# Reading an antibody interface on a Rhodococcus DUF3263 protein

The starting design is an antibody Fv modelled against the helices and loops of a DUF3263 domain-containing protein from Rhodococcus.

Target sequence: MDAAILEFACRWLPYGGPPPDEIWIGFGMTTPGFDRRLSKILESVAAREVPAEVRARLRTQLSERARRWTIRSRSTLSS

Starting design: VH: QVQLVQSGAEVKKPGSSVKVSCKASGGTFSTYVTNWVRQAPGQGLEWMGGILPIYDITNYAQKFQGRVTITADKSTSTAYMELSSLRSEDTAVYYCARPDPGSTPGGIDMGVWGQGTTVTVSS VL: QSVLTQPPSASGTPGQRVTISCSGSSSFLALYYINWYQQLPGTAPKLLIYDNNKRPSGVPDRFSGSKSGTSASLAISGLQSEDEADYYCAATSILPPILVFGGGIKLTVL

Backbone model:
Amino acid sequence: MDAAILEFACRWLPYGGPPPDEIWIGFGMTTPGFDRRLSKILESVAAREVPAEVRARLRTQLSERARRWTIRSRSTLSS
Amino acid sequence: QVQLVQSGAEVKKPGSSVKVSCKASGGTFSTYVTNWVRQAPGQGLEWMGGILPIYDITNYAQKFQGRVTITADKSTSTAYMELSSLRSEDTAVYYCARPDPGSTPGGIDMGVWGQGTTVTVSS
Amino acid sequence: QSVLTQPPSASGTPGQRVTISCSGSSSFLALYYINWYQQLPGTAPKLLIYDNNKRPSGVPDRFSGSKSGTSASLAISGLQSEDEADYYCAATSILPPILVFGGGIKLTVL
Repeated sequence: MDAAILEFACRWLPYGGPPPDEIWIGFGMTTPGFDRRLSKILESVAAREVPAEVRARLRTQLSERARRWTIRSRSTLSS
Repeated sequence: QVQLVQSGAEVKKPGSSVKVSCKASGGTFSTYVTNWVRQAPGQGLEWMGGILPIYDITNYAQKFQGRVTITADKSTSTAYMELSSLRSEDTAVYYCARPDPGSTPGGIDMGVWGQGTTVTVSS
Repeated sequence: QSVLTQPPSASGTPGQRVTISCSGSSSFLALYYINWYQQLPGTAPKLLIYDNNKRPSGVPDRFSGSKSGTSASLAISGLQSEDEADYYCAATSILPPILVFGGGIKLTVL
């Protein structure tokens, strides 16, 4: 599971990250849930096969998505 | 079973353009990169570029930047490669290729290949 | 852009183990993932190895890939006459998503 999540994230990295529908189809996860799991994987030994620059770009992408999620949650008053 | 079927052979004059089509069937089109690869007679393989249709994002090999345009029509599951300002050196077989249907979406592996389109550039 | 180097030819005898090499010098992740393609005369290429050492379904396990430093290898064990073909390595990068082929190597089975 973790290796599959990491490979998936790497493949979509240059395109701004995986679409929510592809995350759901592939993993049965919400985008925030996927991003939380990926953040944890990036700190594990399994991530060491991914080049350091790619890992850094994935972390930056996760931070940007987290900020956008926080802004969107504050802007949306109805659930 | 994904299949890629390309348009037929073309004979072109120098200075003209050619547009080759690649129709995908039997699998998901929009989330897989369609690549274009050419091979001149007796020569090796050259990657020209690829397109990811869901985002309409293209990447080109530096050699072809400015002469090649790759597009996709999601409604027909068809990719196109147009090469302009043709020269005799552009005489080659042109292939489209994409990842196997079980591969991770977003990748550029080439597990499925079209049959090739021969383009001949001569006066 | 980075160039992948393959010797122009190699040979072996039936039953032998042959190793085909591919080297590069790029700083742009050109050797990040190495794929191997086989091309029989008059046909489209076929993917043999992806992501350095993985085999697609239907590729026999006598084909194996490895990568070390800036060099990659395709090993063919139990060499057969049907293995006579051109073999291409290809390097792919994630950032940006580009691909470069090596010059190809003709394998002759004696």

All structures and binding outcomes here are computed predictions, not assay results. Binder residues carry H: or L: for the heavy or light chain and are numbered sequentially along each chain. Target residues have no prefix.

In CDR-H2, H:L52, H:I54, H:Y55 and H:I57 gather around the target's aromatic W12 and Y15, while H:T104 and H:P105 of CDR-H3 lie along the helix from E7 to W12. In CDR-L3, L:I94, L:L95 and L:P97 cover a largely nonpolar patch that includes L13, P14 and V54. L:D51 of CDR-L2 forms a salt bridge with R11.

Each mutant is built from, and compared with, the incumbent: the best design so far.

## 1. L:D51Y

Q: True or false: L:D51Y strengthens predicted binding to the target.

A: False; predicted binding gets far weaker. The aspartate pairs with R11 but also sits near the like-charged E7. With tyrosine, the complex has no reliable modelled arrangement. Losing the salt bridge may cost more than relieving the repulsion gains, or the ring may fit poorly.

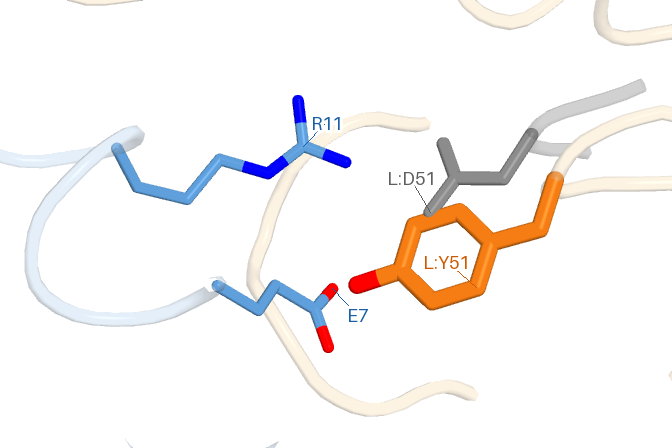
L:D51Y is laid onto the incumbent's pose beside E7 and R11, with the old side chain gray, the new one orange and target residues blue. The close-ups each come from a single predicted structure, whose polar contacts are dashed; some don't hold up in repeat predictions, and the text doesn't count them.

## 2. L:L95I

Q: What does L:L95I do to the computed strength of the complex?

A: Nothing notable, so the incumbent stays. This CDR-L3 leucine rests against L13, P14, V54 and R57, whereas isoleucine keeps only L13 and R57. A similarly sized hydrophobic side chain apparently serves about as well despite the narrower coverage.

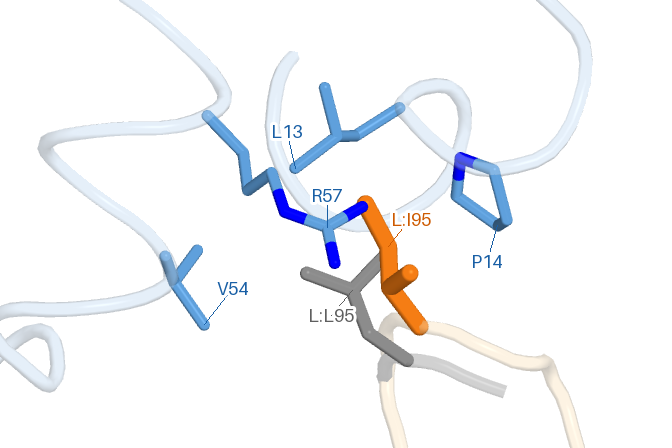
L:L95I is shown with target residues L13, P14, V54 and R57.

## 3. H:Y55I

Q: Could H:Y55I give the binder a tighter modelled hold on the target?

A: No, a far looser hold is predicted. The CDR-H2 tyrosine lies against W12 and Y15 and hydrogen-bonds to the G17 backbone. The mutant cannot be placed with confidence, but isoleucine has neither ring nor hydroxyl, which plausibly explains the loss.

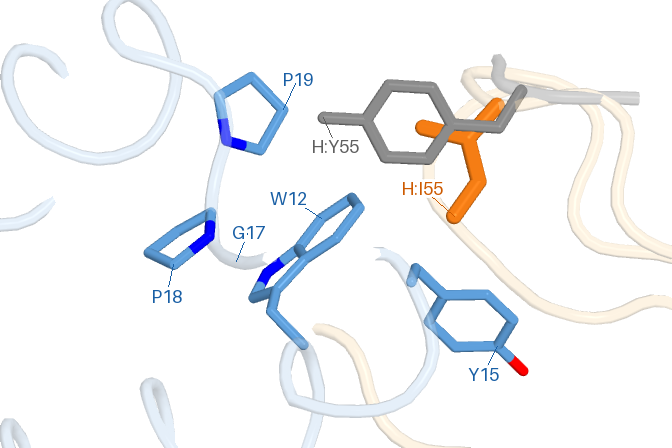
H:Y55I is overlaid on the incumbent's pose near W12, Y15, G17, P18 and P19.

## 4. H:L52I and L:P97L

Q: I only have budget for mutants predicted to improve binding. Does H:L52I with L:P97L qualify?

A: It doesn't; expected binding drops sharply. In the incumbent, H:L52 meets W12 and Y15, and L:P97 meets P14 and Y15. The mutant's contacts are uncertain. Altered branching in CDR-H2 or lost proline rigidity in CDR-L3 could disturb the fit around Y15, but the effects cannot be separated.

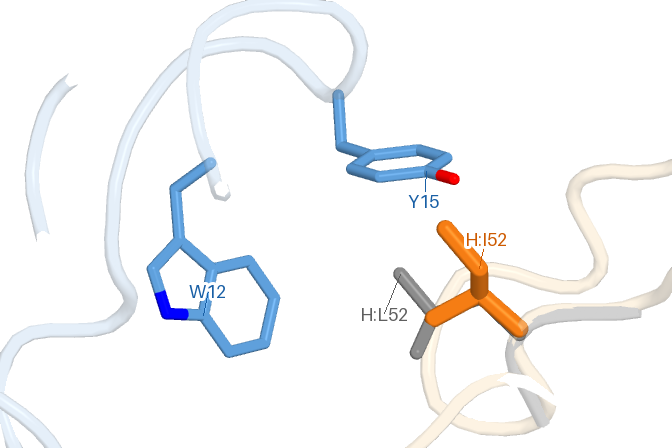
H:L52I is superimposed on the incumbent's pose beside W12 and Y15.

## 5. H:Y55K and H:N59S

Q: Summarise the predicted binding consequence of H:Y55K with H:N59S.

A: Reduced binding in the model. A flexible, charged lysine replaces the tyrosine that engages W12, Y15 and G17, while serine shortens a CDR-H2 asparagine that only grazes Y15. No dependable pose emerges. The result fits a need for tyrosine at H:55, although H:N59S may also matter.

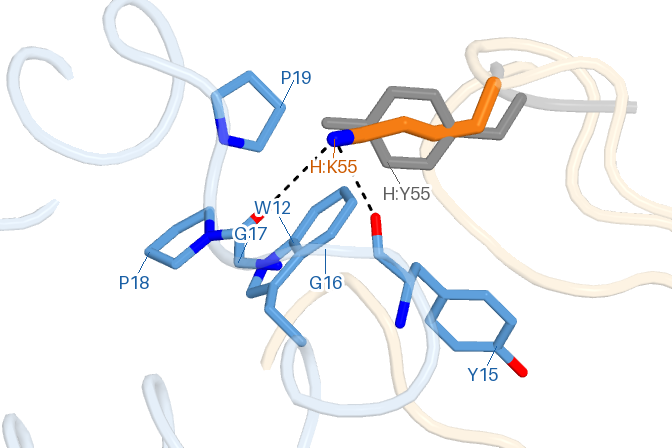
H:Y55K appears with target W12 and the loop from Y15 to P19.

## 6. L:I94Y

Q: True or false: L:I94Y is expected to strengthen binding.

A: False; computed binding gets weaker. The CDR-L3 isoleucine nestles against C10 and V54. A longer, more polar tyrosine may not suit that nonpolar spot, though the mutant's placement is too uncertain to confirm this.

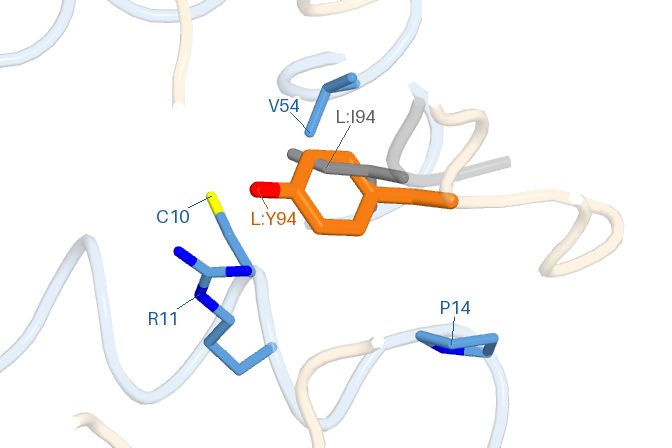
L:I94Y is shown among target residues C10, R11, P14 and V54.

## 7. L:D51Y and L:L95W

Q: What does combining L:D51Y with L:L95W do to the predicted strength of the complex?

A: It weakens the modelled complex. The charge that pairs with R11 disappears, and a bulky tryptophan replaces the leucine touching L13, P14, V54 and R57. The decline is smaller than with L:D51Y alone, but without a trustworthy structure, the contacts cannot say why.

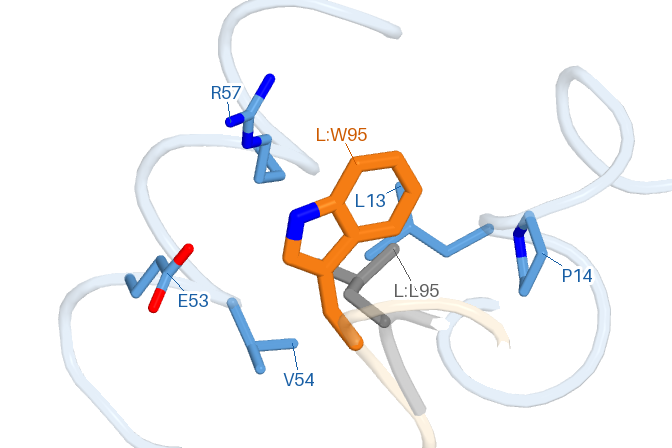
L:L95W is drawn beside target residues L13, P14, E53, V54 and R57.

## 8. H:I108E and L:Y32H

Q: Could H:I108E with L:Y32H tighten the binder's predicted hold?

A: No, the computed hold is much looser. Neither H:I108 in CDR-H3 nor L:Y32 in CDR-L1 consistently touches the target, and the mutant's pose is unresolved, so contacts offer no explanation. One possibility is that the more polar replacements unsettle the binder's own loops.

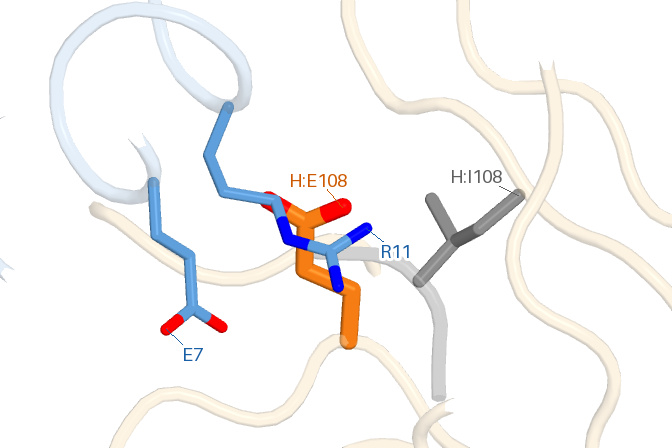
H:I108E is laid onto the incumbent's pose near E7 and R11.

## 9. L:Y32F

Q: My budget covers only predicted improvements. Does L:Y32F qualify?

A: It doesn't; modelled binding is flat. Neither ring makes lasting contact with the target, so the hydroxyl seems dispensable. Elsewhere, H:I54 picks up P19 without evident benefit. The starting design remains the incumbent.

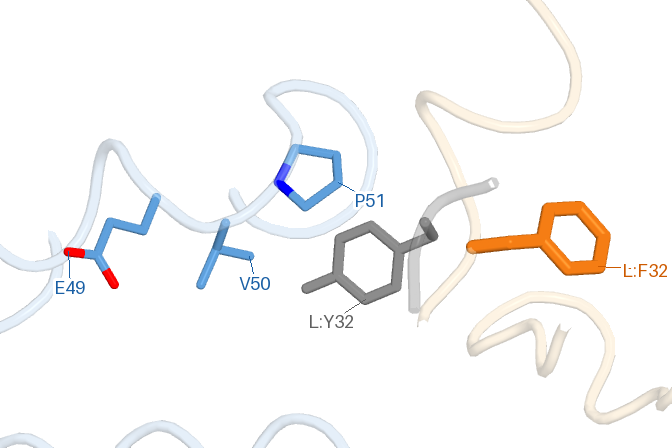
L:Y32F appears with target residues E49, V50 and P51.

## 10. L:P96E

Q: Summarise the computed binding consequence of L:P96E.

A: Greatly enhanced predicted binding, making this mutant the incumbent. The CDR-L3 proline has no stable target contact, whereas glutamate forms a salt bridge with R57. Elsewhere, H:I54 gains P19 and L:L31 gains E53, while packing is lost between H:T104 and E7, H:P105 and F8, and L:I94 and C10. Pairing a charge at the edge of the nonpolar patch probably drives the gain, though removing proline may also let the loop adjust.

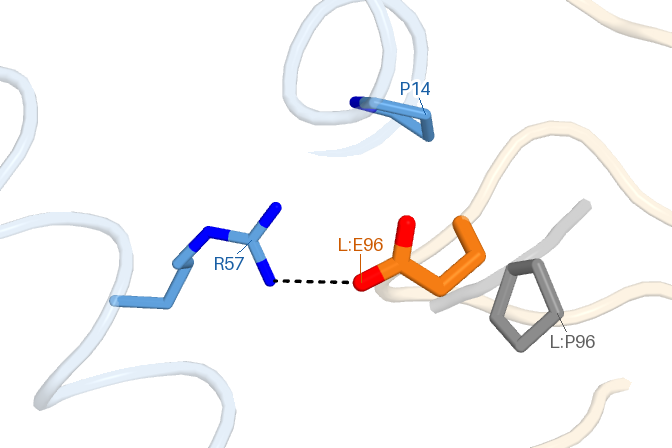
L:P96E is shown with target residues P14 and R57.

## 11. H:T104Y and H:G107D

Q: True or false: adding H:T104Y and H:G107D strengthens predicted binding.

A: False; binding is computed to weaken, and both CDR-H3 substitutions are dropped. Tyrosine keeps threonine's contacts with F8 and R11 and adds packing and a hydrogen bond with E7. Aspartate, like the glycine before it, only brushes R11. L:Y33 gains contact with R11, but H:D109 loses its salt bridge to that arginine, and H:T31 leaves W12. These losses may outweigh the gains, though neither substitution can be singled out.

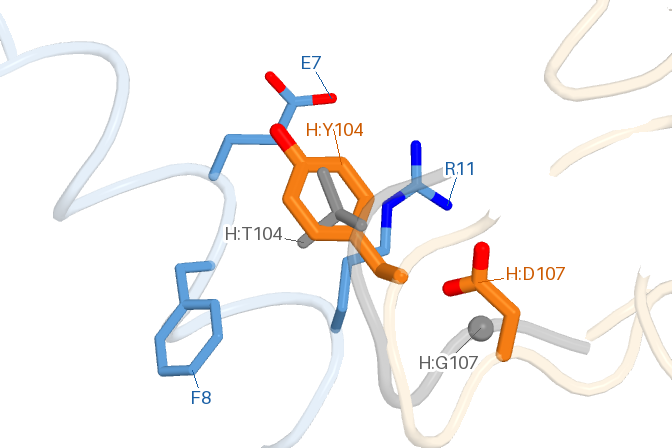
H:T104Y and H:G107D are drawn with target residues E7, F8 and R11.

## 12. H:D100G and H:G106V

Q: What do H:D100G and H:G106V together do to the modelled strength of the complex?

A: They are predicted to strengthen it, and both join L:P96E in the incumbent. In CDR-H3, H:100 has no regular target contact before or after. H:G106 merely skims R11, W12 and Y15, whereas valine sits against both aromatic rings.

H:I108 and L:Y33 now meet R11, and the like-charged L:K54 comes close to it. Meanwhile, H:L52 loses W12, and H:T104 loses F8 and R11. Filling space beside the rings is a plausible benefit, but H:D100G could also help by reshaping the loop, so the credit belongs to the pair.

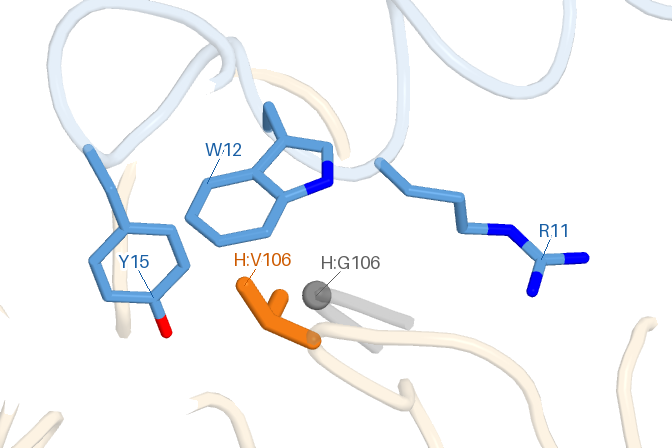
H:G106V is shown beside target residues R11, W12 and Y15.

## 13. H:P105E

Q: Could H:P105E give the binder a tighter predicted hold?

A: No, a looser hold is expected. The CDR-H3 proline rests on W12 and makes a backbone hydrogen bond to it. Glutamate trades these for packing and a salt bridge with R11, which H:V106 also touches now, but it lands near the negative E7. The new charge pair apparently cannot repay that repulsion and the lost W12 contacts.

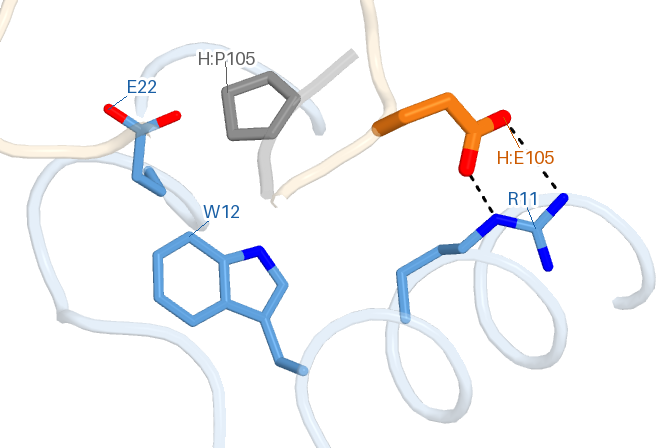
H:P105E appears with target residues R11, W12 and E22.

## 14. L:A30V

Q: I can only fund mutants expected to bind better. Does L:A30V qualify?

A: It doesn't; predicted binding is about level, so alanine stays. In CDR-L1, valine turns a glancing touch on P51 into real packing, but this small nonpolar contact seems to add little.

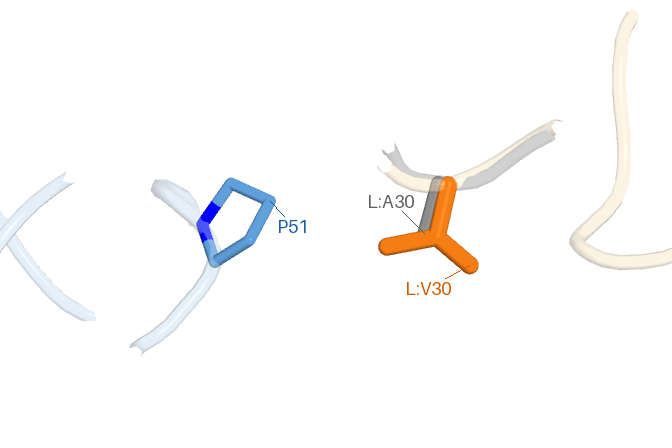
L:A30V is drawn next to target residue P51.

## 15. L:I94L

Q: Summarise the predicted binding consequence of L:I94L.

A: Greatly reduced binding in the model, so the incumbent stands. Leucine keeps isoleucine's contact with V54 and adds P51. Across the interface, H:T104 and H:V106 gain R11, but H:I54 loses its packing on W12 and H:P105 its backbone hydrogen bond to it. The changed branching may shift the whole binder and loosen its grip on W12.

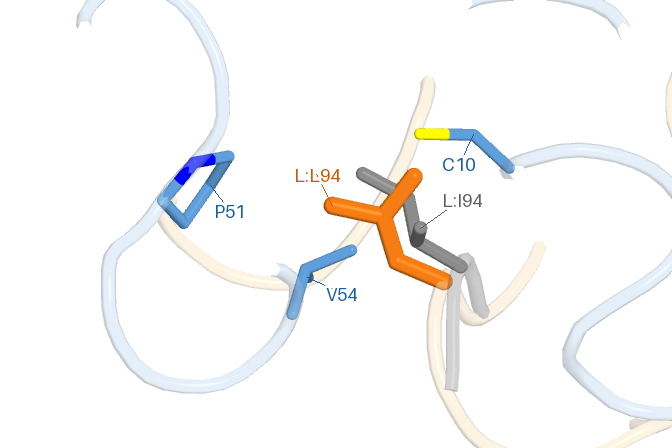
L:I94L is shown with target residues C10, P51 and V54.

## The resulting design and what the target wants

The best design is mutant 12, which carries L:P96E, H:D100G and H:G106V. It has a confidently modelled interface and is predicted to bind far better than the start.

Final design: VH: QVQLVQSGAEVKKPGSSVKVSCKASGGTFSTYVTNWVRQAPGQGLEWMGGILPIYDITNYAQKFQGRVTITADKSTSTAYMELSSLRSEDTAVYYCARPGPGSTPVGIDMGVWGQGTTVTVSS VL: QSVLTQPPSASGTPGQRVTISCSGSSSFLALYYINWYQQLPGTAPKLLIYDNNKRPSGVPDRFSGSKSGTSASLAISGLQSEDEADYYCAATSILEPILVFGGGIKLTVL

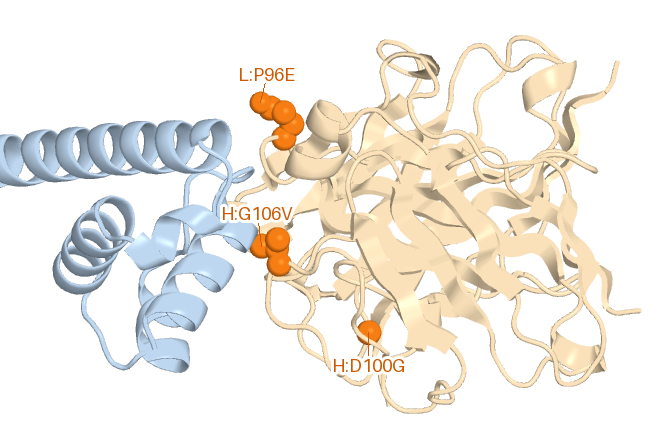
The whole final complex shows the target in pale blue and the binder in pale orange, with side chains that differ from the start as orange spheres.

The predictions favor close nonpolar packing around W12 and Y15. That means tyrosine at H:55, which also bonds to the G17 backbone, proline at H:105, and valine at H:106, tested only alongside glycine at H:100. H:L52 and L:P97 help enclose Y15, and replacing them together is costly.

On the light chain, the predictions favor isoleucine at L:94 against V54, leucine or isoleucine at L:95, and acidic partners for the target's arginines: glutamate at L:96 for R57 and aspartate at L:51 for R11.

They disfavor tyrosine at L:51, leucine or tyrosine at L:94, loss of the H:55 tyrosine, and the polar pair H:I108E and L:Y32H. They also caution against judging a substitution by its new contacts alone, since even an added salt bridge can accompany weaker predicted binding when the hold on W12 suffers.